Substitutions in an antibody Fv modelled against a Chondromyces STAS/SEC14 domain-containing protein

The target is a STAS/SEC14 domain-containing protein from Chondromyces, and the sequence used here may represent a single domain of it. The site is a surface made largely of loops and the helical segments next to them. The binder is an antibody Fv of 224 residues. Nothing here has been tested at the bench: the structures and all effects on binding are computed.

Target sequence: MFLIKVDRIRALVLCTLWGRIELDEMRRFDTEFGDALTCLQGRNIRINADFRGLKPVAPQIAEILRRRQEHALDCGATKIAEVADSEVLSLQLTRIARESGADRITRRFPTDLAARVWLLDDQA

Starting Fv: VH: EVQLQQSGAELVRPGALVKLSCKASGFPLTKFPIHWVKQRPEQGLELIGWINPKNGEIIYDPKFQDKASITADTSSNTAYLQLSSLTSEDTAVYYCARSKRRRLDYWGQGTTLTVSS VL: DIKMTQSPSSMSASLGESVTITCKASRDVYHGISWYQQKPWKSPKTLIYYASKLQDGVPSRFSGSGSGQDYSLTISSLESDDTATYYCLQSYEELLTFGSGTKLELK

Backbone model:
């Protein structure tokens, strides 16, 4: 399951993935998230990725996440906040971020509120 | 091969209007922001603004907001910079550049604009 | 709007020496710094991005460092081809700002 929202005023992409996500559903996420990034390219993009309740992902799913993190960097993302409640998934996310190069701009938070505060802390 | 080919040098009079072009090859214009950069003789680089050709959104440096108009034509894979009410302060080389990963990774060769009475 | 203070404005150095050019941002730019080389009558060329990452095809004697507000470009083992003007660029904010430039000449 996934949901994507875009706050165009703040250049903020909010995505939520949860449960056991299958490849067909992840391909739809891939398309929608990619379109959101391209529509914001060049802006100071911030991403809130809420992974609470997401099960550890298969390699093909991890590869889609890796490619979208690379695409986010290409489009100008400067902050990625990950909200996660699983140690196993957190290890997967850390590896994925290192493989994409997004690890330098990624922080993990236990709550959506903490993530949002960090994502927007340099805005007046 | 990724290239940005700019239009040729311009010699114009004060008060005129000019439109400079930047044709992209080796990539679709919709996939990358295009920036315009001004460099006056023996001076540094300054941003004019940039466009997201995917949706036409534009951001200008406030100094150029009443001077410059940036557009893109995705069907011809070309970005444009229009400068109005030209004065001697507009005499400069104008570059277009593509951005990727928050750097200007490919630059056009530059267009020299001379504003002379 | 982030102001970039680049220094020095010019310098001379001998072949084989090492030089360092600095840029200070008016606030934290979170490694959103890139460095450019511009030779006379040429467009700028990317050397370094994300403060320390070397652009493909650029010799490893170019290196970048820094964090927060303070960033540096180091050129080791200077060659005559390094005669150019060098610019930093902050790209953390959407409205990009260049440093004022550093002219480097070889003795």
């Amino acid at each position: 399951m996934f949901l994507i929202k875009v706050d165009r005023i703040r250049a903020l992409v909010l995505c939520t993935l949860w449960g056991r996500i299958e490849l067909d559903e992840m391909r739809r996420f891939d398309t929608e998230f990619g379109d959101a990034l391209t529509c914001l390219q060049g802006r100071n993009i911030r991403i809130n990725a809420d992974f609470r309740g997401l099960k550890p992902v298969a390699p093909q799913i991890a590869e889609i996440l890796r490619r979208r993190q690379e695409h986010a960097l290409d489009c100008g993302a400067t902050k990625i906040a990950e909200v996660a409640d699983s140690e196993v998934l957190s290890l997967q996310l850390t590896r994925i971020a290192r493989e994409s190069g997004a690890d330098r701009i990624t922080r993990r938070f236990p709550t959506d509120l903490a993530a949002r505060v960090w994502l927007l802390d340099d805005q007046a | 091969e990724v290239q940005l080919q700019q239009s040729g040098a311009e010699l114009v009079r004060p008060g005129a209007l000019v439109k400079l072009s930047c044709k992209a090859s080796g990539f679709p214009l919709t996939k990358f922001p295009i920036h315009w950069v001004k460099q006056r003789p023996e001076q540094g680089l300054e941003l004019i603004g940039w466009i997201n050709p995917k949706n036409g959104e534009i951001i200008y440096d406030p100094k150029f907001q009443d001077k410059a108009s940036i557009t893109a034509d995705t069907s011809s894979n070309t970005a444009y910079l229009q400068l109005s009410s030209l004065t001697s302060e507009d005499t400069a080389v104008y570059y277009c550049a593509r951005s990727k990963r928050r750097r200007l990774d490919y630059w056009g060769q530059g267009t020299t604009l001379t504003v002379s009475s | 709007d982030i102001k970039m203070t680049q220094s020095p404005s010019s310098m001379s150095a001998s072949l084989g020496e090492s030089v360092t050019i600095t840029c200070k941002a008016s606030r934290d730019v979170y490694h959103g710094i890139s460095w450019y080389q511009q030779k006379p009558w040429k467009s700028p060329k990317t050397l370094i991005y994300y403060a320390s990452k070397l652009q493909d095809g650029v010799p490893s004697r170019f290196s970048g460092s820094g964090s927060g507000q303070d960033y540096s470009l180091t050129i080791s083992s200077l060659e005559s081809d390094d005669t150019a003007t060098y610019y930093c660029l902050q790209s953390y904010e959407e409205l990009l700002t260049f440093g004022s430039g550093t002219k480097l000449e070889l003795k």

Numbering runs sequentially along each chain and follows no antibody scheme. Fv residues are labelled VH or VL, and all others belong to the target. In the starting model, CDR-H1 and CDR-H2 meet the target's Thr38 and Cys39 and the following loop, Gln41 to Arg43. CDR-H3 lies against Leu73, Asp74, Gly76 and Thr78. CDR-L2 faces Arg104, and CDR-L3 reaches Arg43, Asn44, Thr78 and Asp122. Each variant is made from, and compared with, the best design up to that point, called the current lead.

VH Arg102Gln, in CDR-H3, has a negative predicted effect. The arginine lies against Gly76 and Thr78 and hydrogen-bonds to the backbone of Arg43 and Gly76, bridging separate loops of the target. Glutamine only grazes Gly76, Ala77 and Thr78, and VL Glu94 also loses its packing against Asn44. A long side chain ending in a guanidinium group is well suited to reaching backbone carbonyls, and the shorter amide probably cannot span the same distance. The starting design remains the current lead.

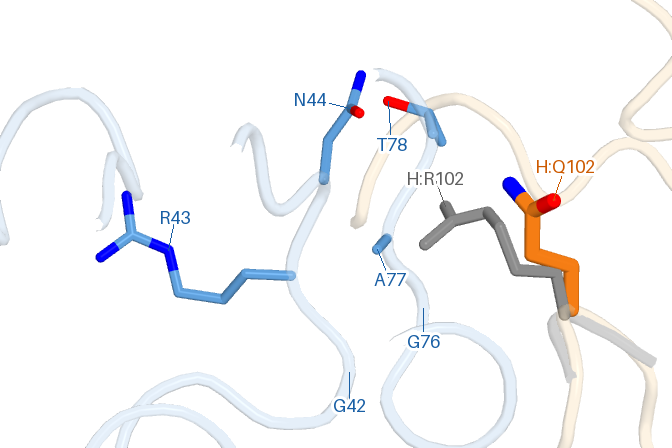
VH Arg102Gln beside Arg43, Gly76 and Thr78, with the old side chain in gray, the new one in orange and target residues in blue. In every panel, a dashed line is a polar contact in that particular model; the text follows the consensus of the predictions, so the two can differ.

With VH Lys54Arg, in CDR-H2, predicted binding is essentially unchanged. Lysine rests against Thr38, and arginine keeps that contact while adding a salt bridge to Asp35 on the same helical stretch. The new ion pair brings no evident benefit, perhaps because pairing charges at a protein surface only just repays the cost of removing their water. The substitution is not kept.

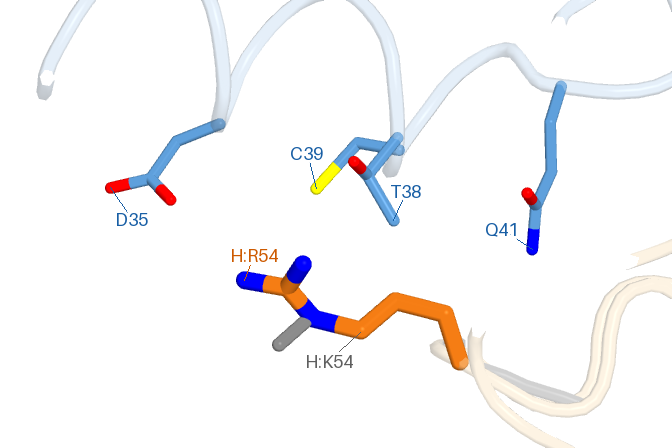
VH Lys54Arg with target residues Asp35, Thr38 and Cys39.

VH Asn52Asp, also in CDR-H2, underperforms in silico by a wide margin. The asparagine hydrogen-bonds to the backbone of Thr38 and Cys39, and it both hydrogen-bonds to Gln41 and lies against it. The variant yields no reliable docked arrangement, so its contacts cannot be described. Aspartate has nearly the same shape, but it lacks the amide's hydrogen-bond donor and would probably place a negative charge against backbone carbonyls. Asparagine stays.

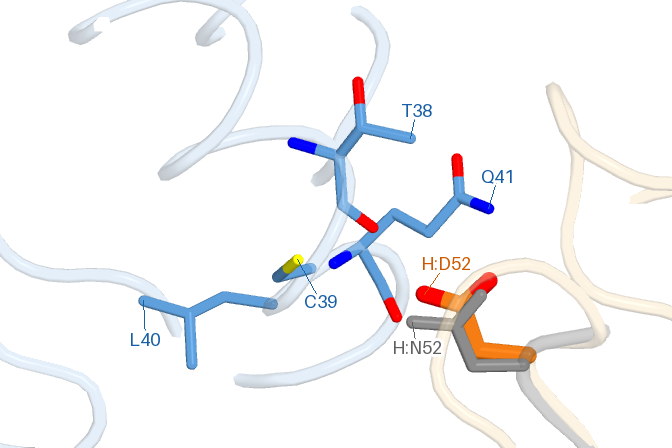
VH Asn52Asp, overlaid on the pose of the current lead, with Thr38, Cys39, Leu40 and Gln41.

For VH Lys54Gly, predicted binding is reduced. Removing the side chain removes the packing against Thr38 and leaves only a marginal contact with Gln41. Since arginine is tolerated here and glycine is not, the position seems to need enough side chain to cover Thr38, although added loop flexibility could also contribute. The current lead is retained.

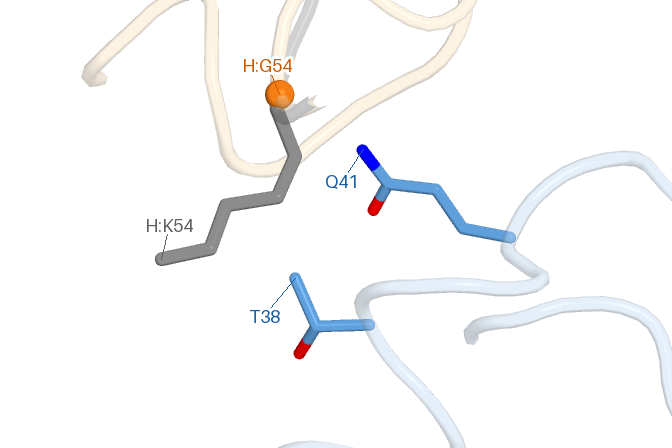
VH Lys54Gly near Thr38 and Gln41.

VL Ser52Asp, in CDR-L2, has a positive predicted effect. Serine makes no persistent contact with the target, whereas aspartate forms a salt bridge with Arg104. That arginine also sits close to the like charge of VL Lys53, so an acidic neighbour may ease the local electrostatics. This variant becomes the current lead.

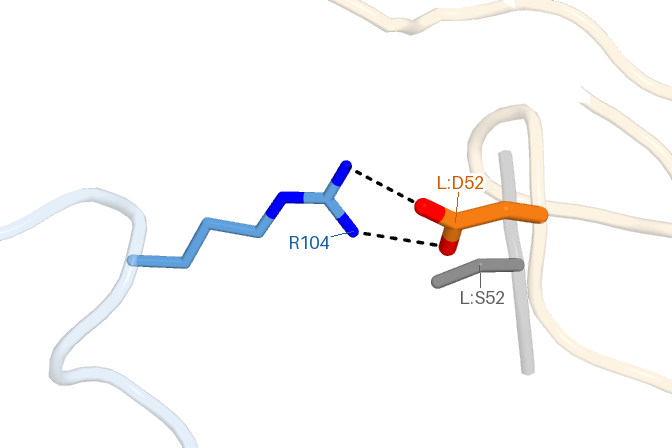
VL Ser52Asp and the target's Arg104.

The CDR-L1 variant VL Tyr30Arg underperforms in silico. Tyrosine just brushes Asp121 and Asp122, near the target's C terminus. An arginine might be expected to pair with these acidic residues, but it settles into no lasting contact at all. So small a change in contacts does not readily explain the decline, and the tyrosine is kept.

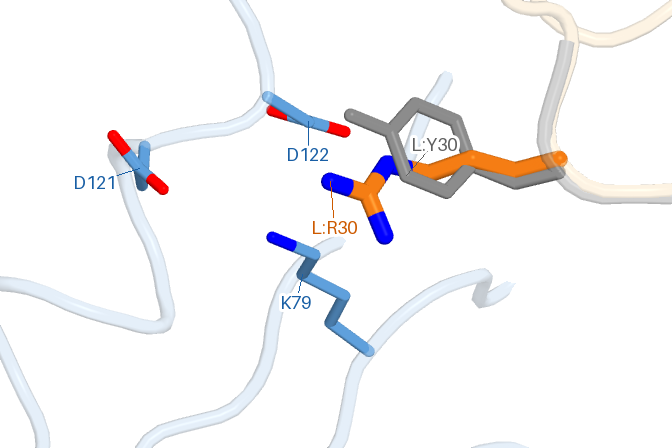
VL Tyr30Arg with Lys79, Asp121 and Asp122.

VH Lys100Leu, in CDR-H3, leaves predicted binding about where it was. The lysine lies against Asp74 without forming a salt bridge, and leucine makes the same kind of contact. This suggests that the position contributes through its aliphatic portion and that its charge matters little. With no gain, the substitution is not carried forward.

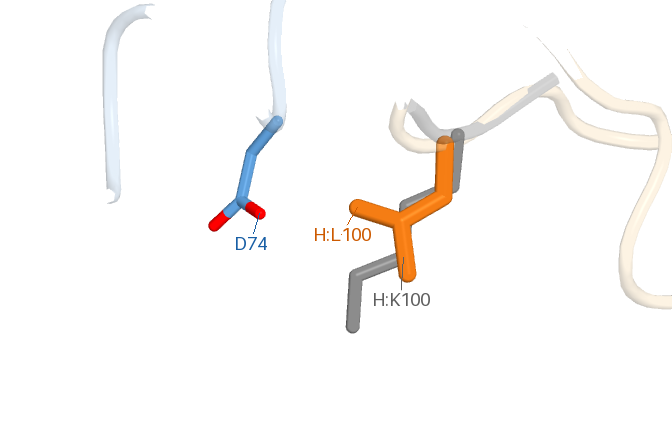
VH Lys100Leu against Asp74.

VH Asn52Asp, now made in the lead that carries VL Asp52, again has a strongly negative predicted effect. The model cannot place the Fv with confidence once the asparagine's bonds to Thr38, Cys39 and Gln41 are taken away. The salt bridge added in VL evidently does not compensate, and the current lead stands.

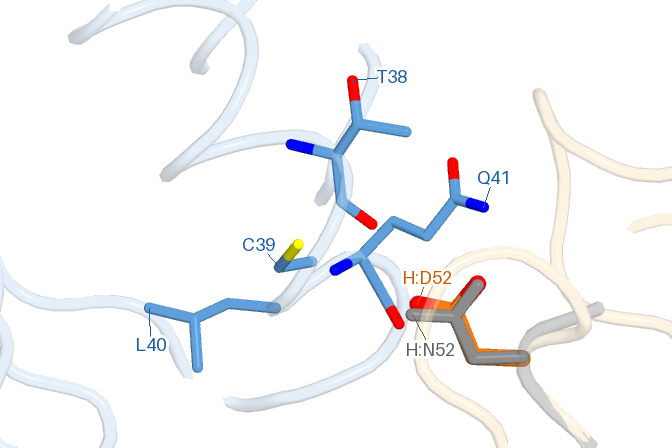
VH Asn52Asp, superimposed on the current lead's pose, beside target residues Thr38 to Gln41.

For VH Arg101Gly, in CDR-H3, the predicted effect is roughly neutral. Arginine contacts Leu73, forms a salt bridge with Asp74 and makes a backbone-to-backbone hydrogen bond with that same residue. Glycine preserves only the backbone bond. The side chain therefore appears to add less than its contacts suggest, and the position of the main chain may be what counts. The lead keeps its arginine.

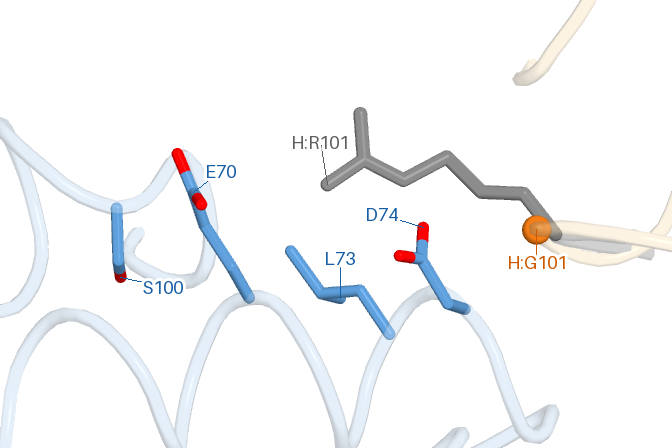
VH Arg101Gly with Glu70, Leu73, Asp74 and Ser100.

VH Lys54Tyr outperforms the current lead in silico. Where lysine touches only Thr38, tyrosine lies across both Thr38 and Cys39 and hydrogen-bonds to Asp35. Arginine also reaches Asp35 but gives no improvement, so the broader coverage of the helix by a rigid aromatic ring is the likelier source of the gain. That reading also fits the decline with glycine. The variant, which retains VL Asp52, becomes the current lead.

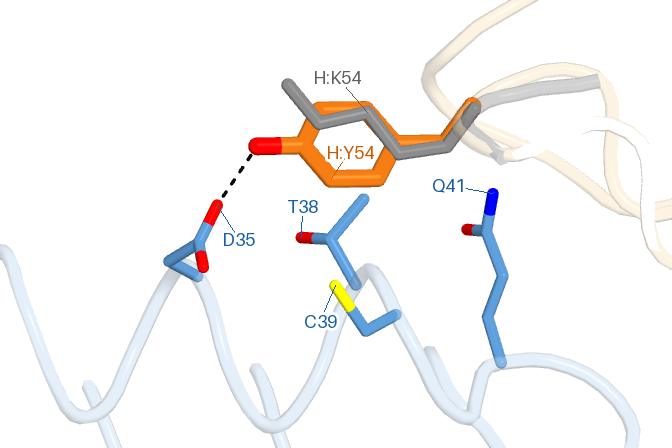
VH Lys54Tyr alongside Asp35, Thr38 and Cys39.

With VH Arg102Leu, predicted binding is reduced. Leucine preserves the packing against Gly76 and Thr78 but cannot hydrogen-bond to the backbone of Arg43 or Gly76. Elsewhere, VL Tyr30 gains a contact with Lys79. Both glutamine and leucine lose the backbone bonds and both fare worse, which suggests that filling the space is not enough at this position. Arginine is retained.

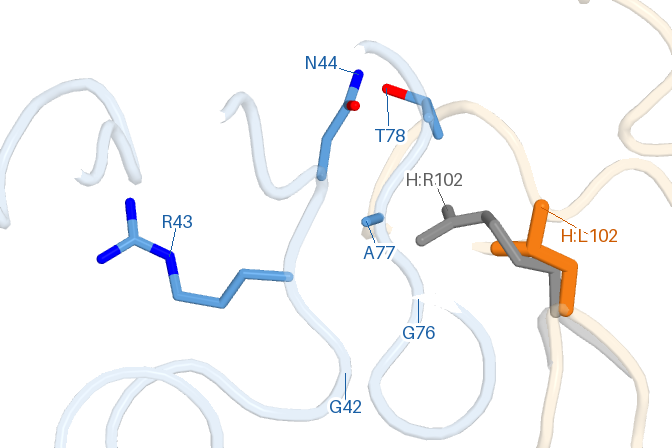
VH Arg102Leu among Arg43, Asn44, Gly76 and Thr78.

VL Gly32Phe, in CDR-L1, improves predicted binding. Glycine has no consistent contact with the target, while the phenylalanine ring settles against Thr78. Nearby, VL Tyr50 exchanges a hydrogen bond from its own backbone to Arg104 for packing against that residue. The ring plausibly fills an empty space and buries the threonine's methyl group, though the adjustment at VL Tyr50 may share in the effect. This variant is the new current lead.

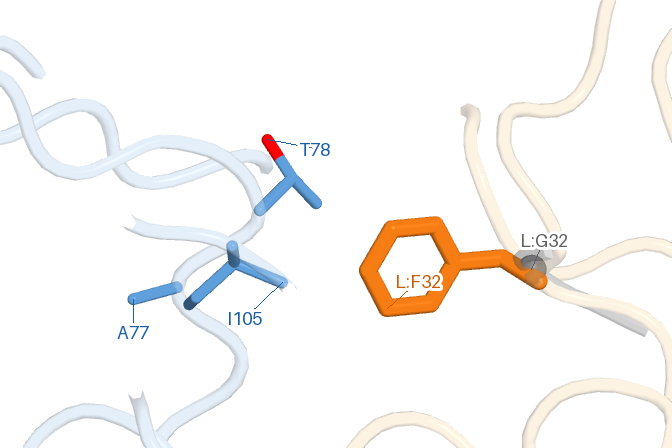
VL Gly32Phe with Ala77, Thr78 and Ile105.

For VL Asp52Thr, predicted binding is effectively unchanged. The salt bridge to Arg104 disappears, and threonine, like the original serine, makes no regular contact with the target. The contacts do not explain why gaining this bridge helps while losing it costs so little. It may matter less now that VH Tyr54 and VL Phe32 are present, but it cannot be regarded as essential. Aspartate remains in the lead.

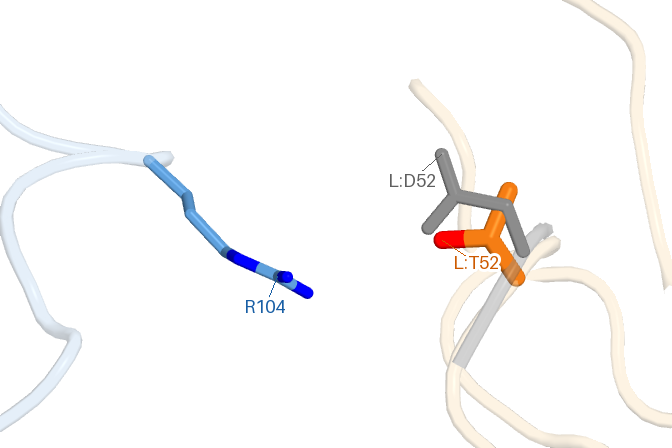
VL Asp52Thr near Arg104.

VH Asn52Ser sharply reduces predicted binding. Serine makes only slight contact with Gln41 and none of the asparagine's hydrogen bonds. The disturbance spreads: VH Thr30 loses its backbone bond to Gln41, VH Pro33 its contact with Gly42, and VH Trp50 its contact with Arg43. New contacts appear from the VH Lys31 backbone to Gln41, from VL Tyr30 to Lys79 and from VL Phe32 to Ile105, but they do not make up the deficit. Serine is neutral, so the charge of aspartate cannot be the whole story at this position; both the reach and the donor group of the amide seem to be needed. The current lead is unaltered.

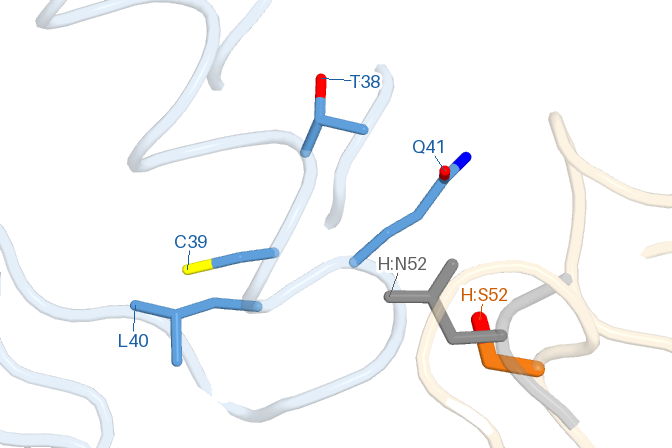
VH Asn52Ser with Thr38, Cys39, Leu40 and Gln41.

VL Tyr50Glu, in CDR-L2, performs on a par with the current lead in silico. Tyrosine lies against Arg104 and Ile105 and hydrogen-bonds to the Arg104 backbone. Glutamate bonds to Arg104 only through its own backbone and forms no salt bridge. VL His31 now contacts Arg104 and VL Phe32 reaches Ile105, while VH Arg101 loses its packing and salt bridge with Asp74. The neighbouring rings may be covering the surface that the tyrosine vacates. The substitution is not adopted.

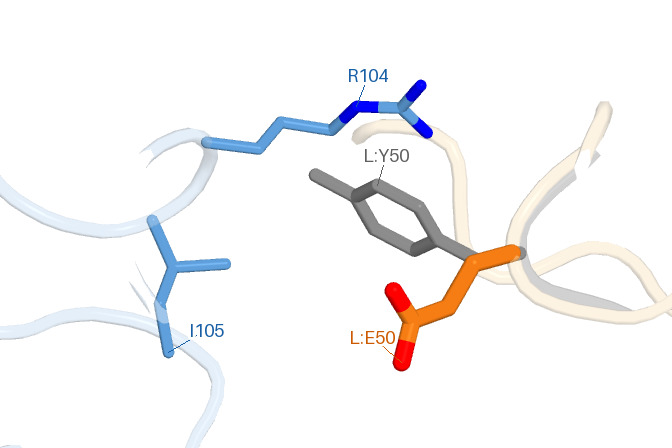
VL Tyr50Glu beside Arg104 and Ile105.

VL Lys53Asp makes no appreciable difference to predicted binding. Lysine lies against Arg104 despite their like charges, and aspartate replaces this contact with a salt bridge. The lost packing may offset the better charge match, or VL Asp52 may already supply what an acidic residue can offer here. The lysine is kept.

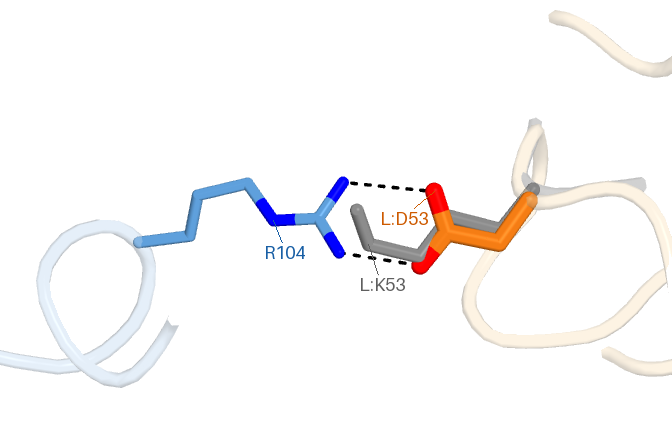
VL Lys53Asp facing Arg104.

The best design overall is VH Lys54Tyr + VL Gly32Phe + VL Ser52Asp. It outperforms the starting Fv in silico by a large margin, and its interface is predicted with confidence.

Final Fv: VH: EVQLQQSGAELVRPGALVKLSCKASGFPLTKFPIHWVKQRPEQGLELIGWINPYNGEIIYDPKFQDKASITADTSSNTAYLQLSSLTSEDTAVYYCARSKRRRLDYWGQGTTLTVSS VL: DIKMTQSPSSMSASLGESVTITCKASRDVYHFISWYQQKPWKSPKTLIYYADKLQDGVPSRFSGSGSGQDYSLTISSLESDDTATYYCLQSYEELLTFGSGTKLELK

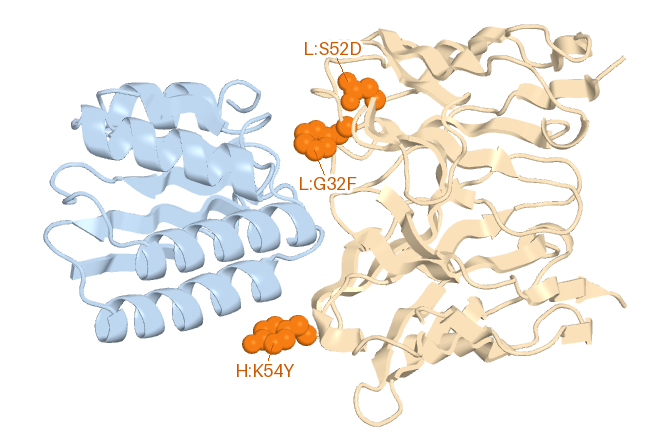
The whole final complex, with the target in pale blue, the Fv in pale orange and the side chains that differ from the start as orange spheres.

On this target, the predictions favor side chains that hydrogen-bond to exposed backbone. VH 52 needs asparagine to engage Thr38, Cys39 and Gln41, and VH 102 is best served by arginine, which links Arg43 and Gly76. The predictions also favor aromatic rings that add surface contact: tyrosine at VH 54, over Thr38 and Cys39, and phenylalanine at VL 32, against Thr78. VH Thr30, Pro33, Trp50, Asn55 and Glu57, with VL Tyr92 and Glu94, contribute further modelled contacts, but their importance is untested.

Charge pairing is a less dependable guide. Aspartate at VL 52 is favored over serine, although threonine later does about as well, and new salt bridges from VH 54 or VL 53 bring no predicted gain. VH 100, VH 101 and VL 50 each tolerate the replacement tried. The substitutions to avoid, according to the predictions, are aspartate or serine at VH 52 above all, followed by glutamine or leucine at VH 102, glycine at VH 54 and arginine at VL 30.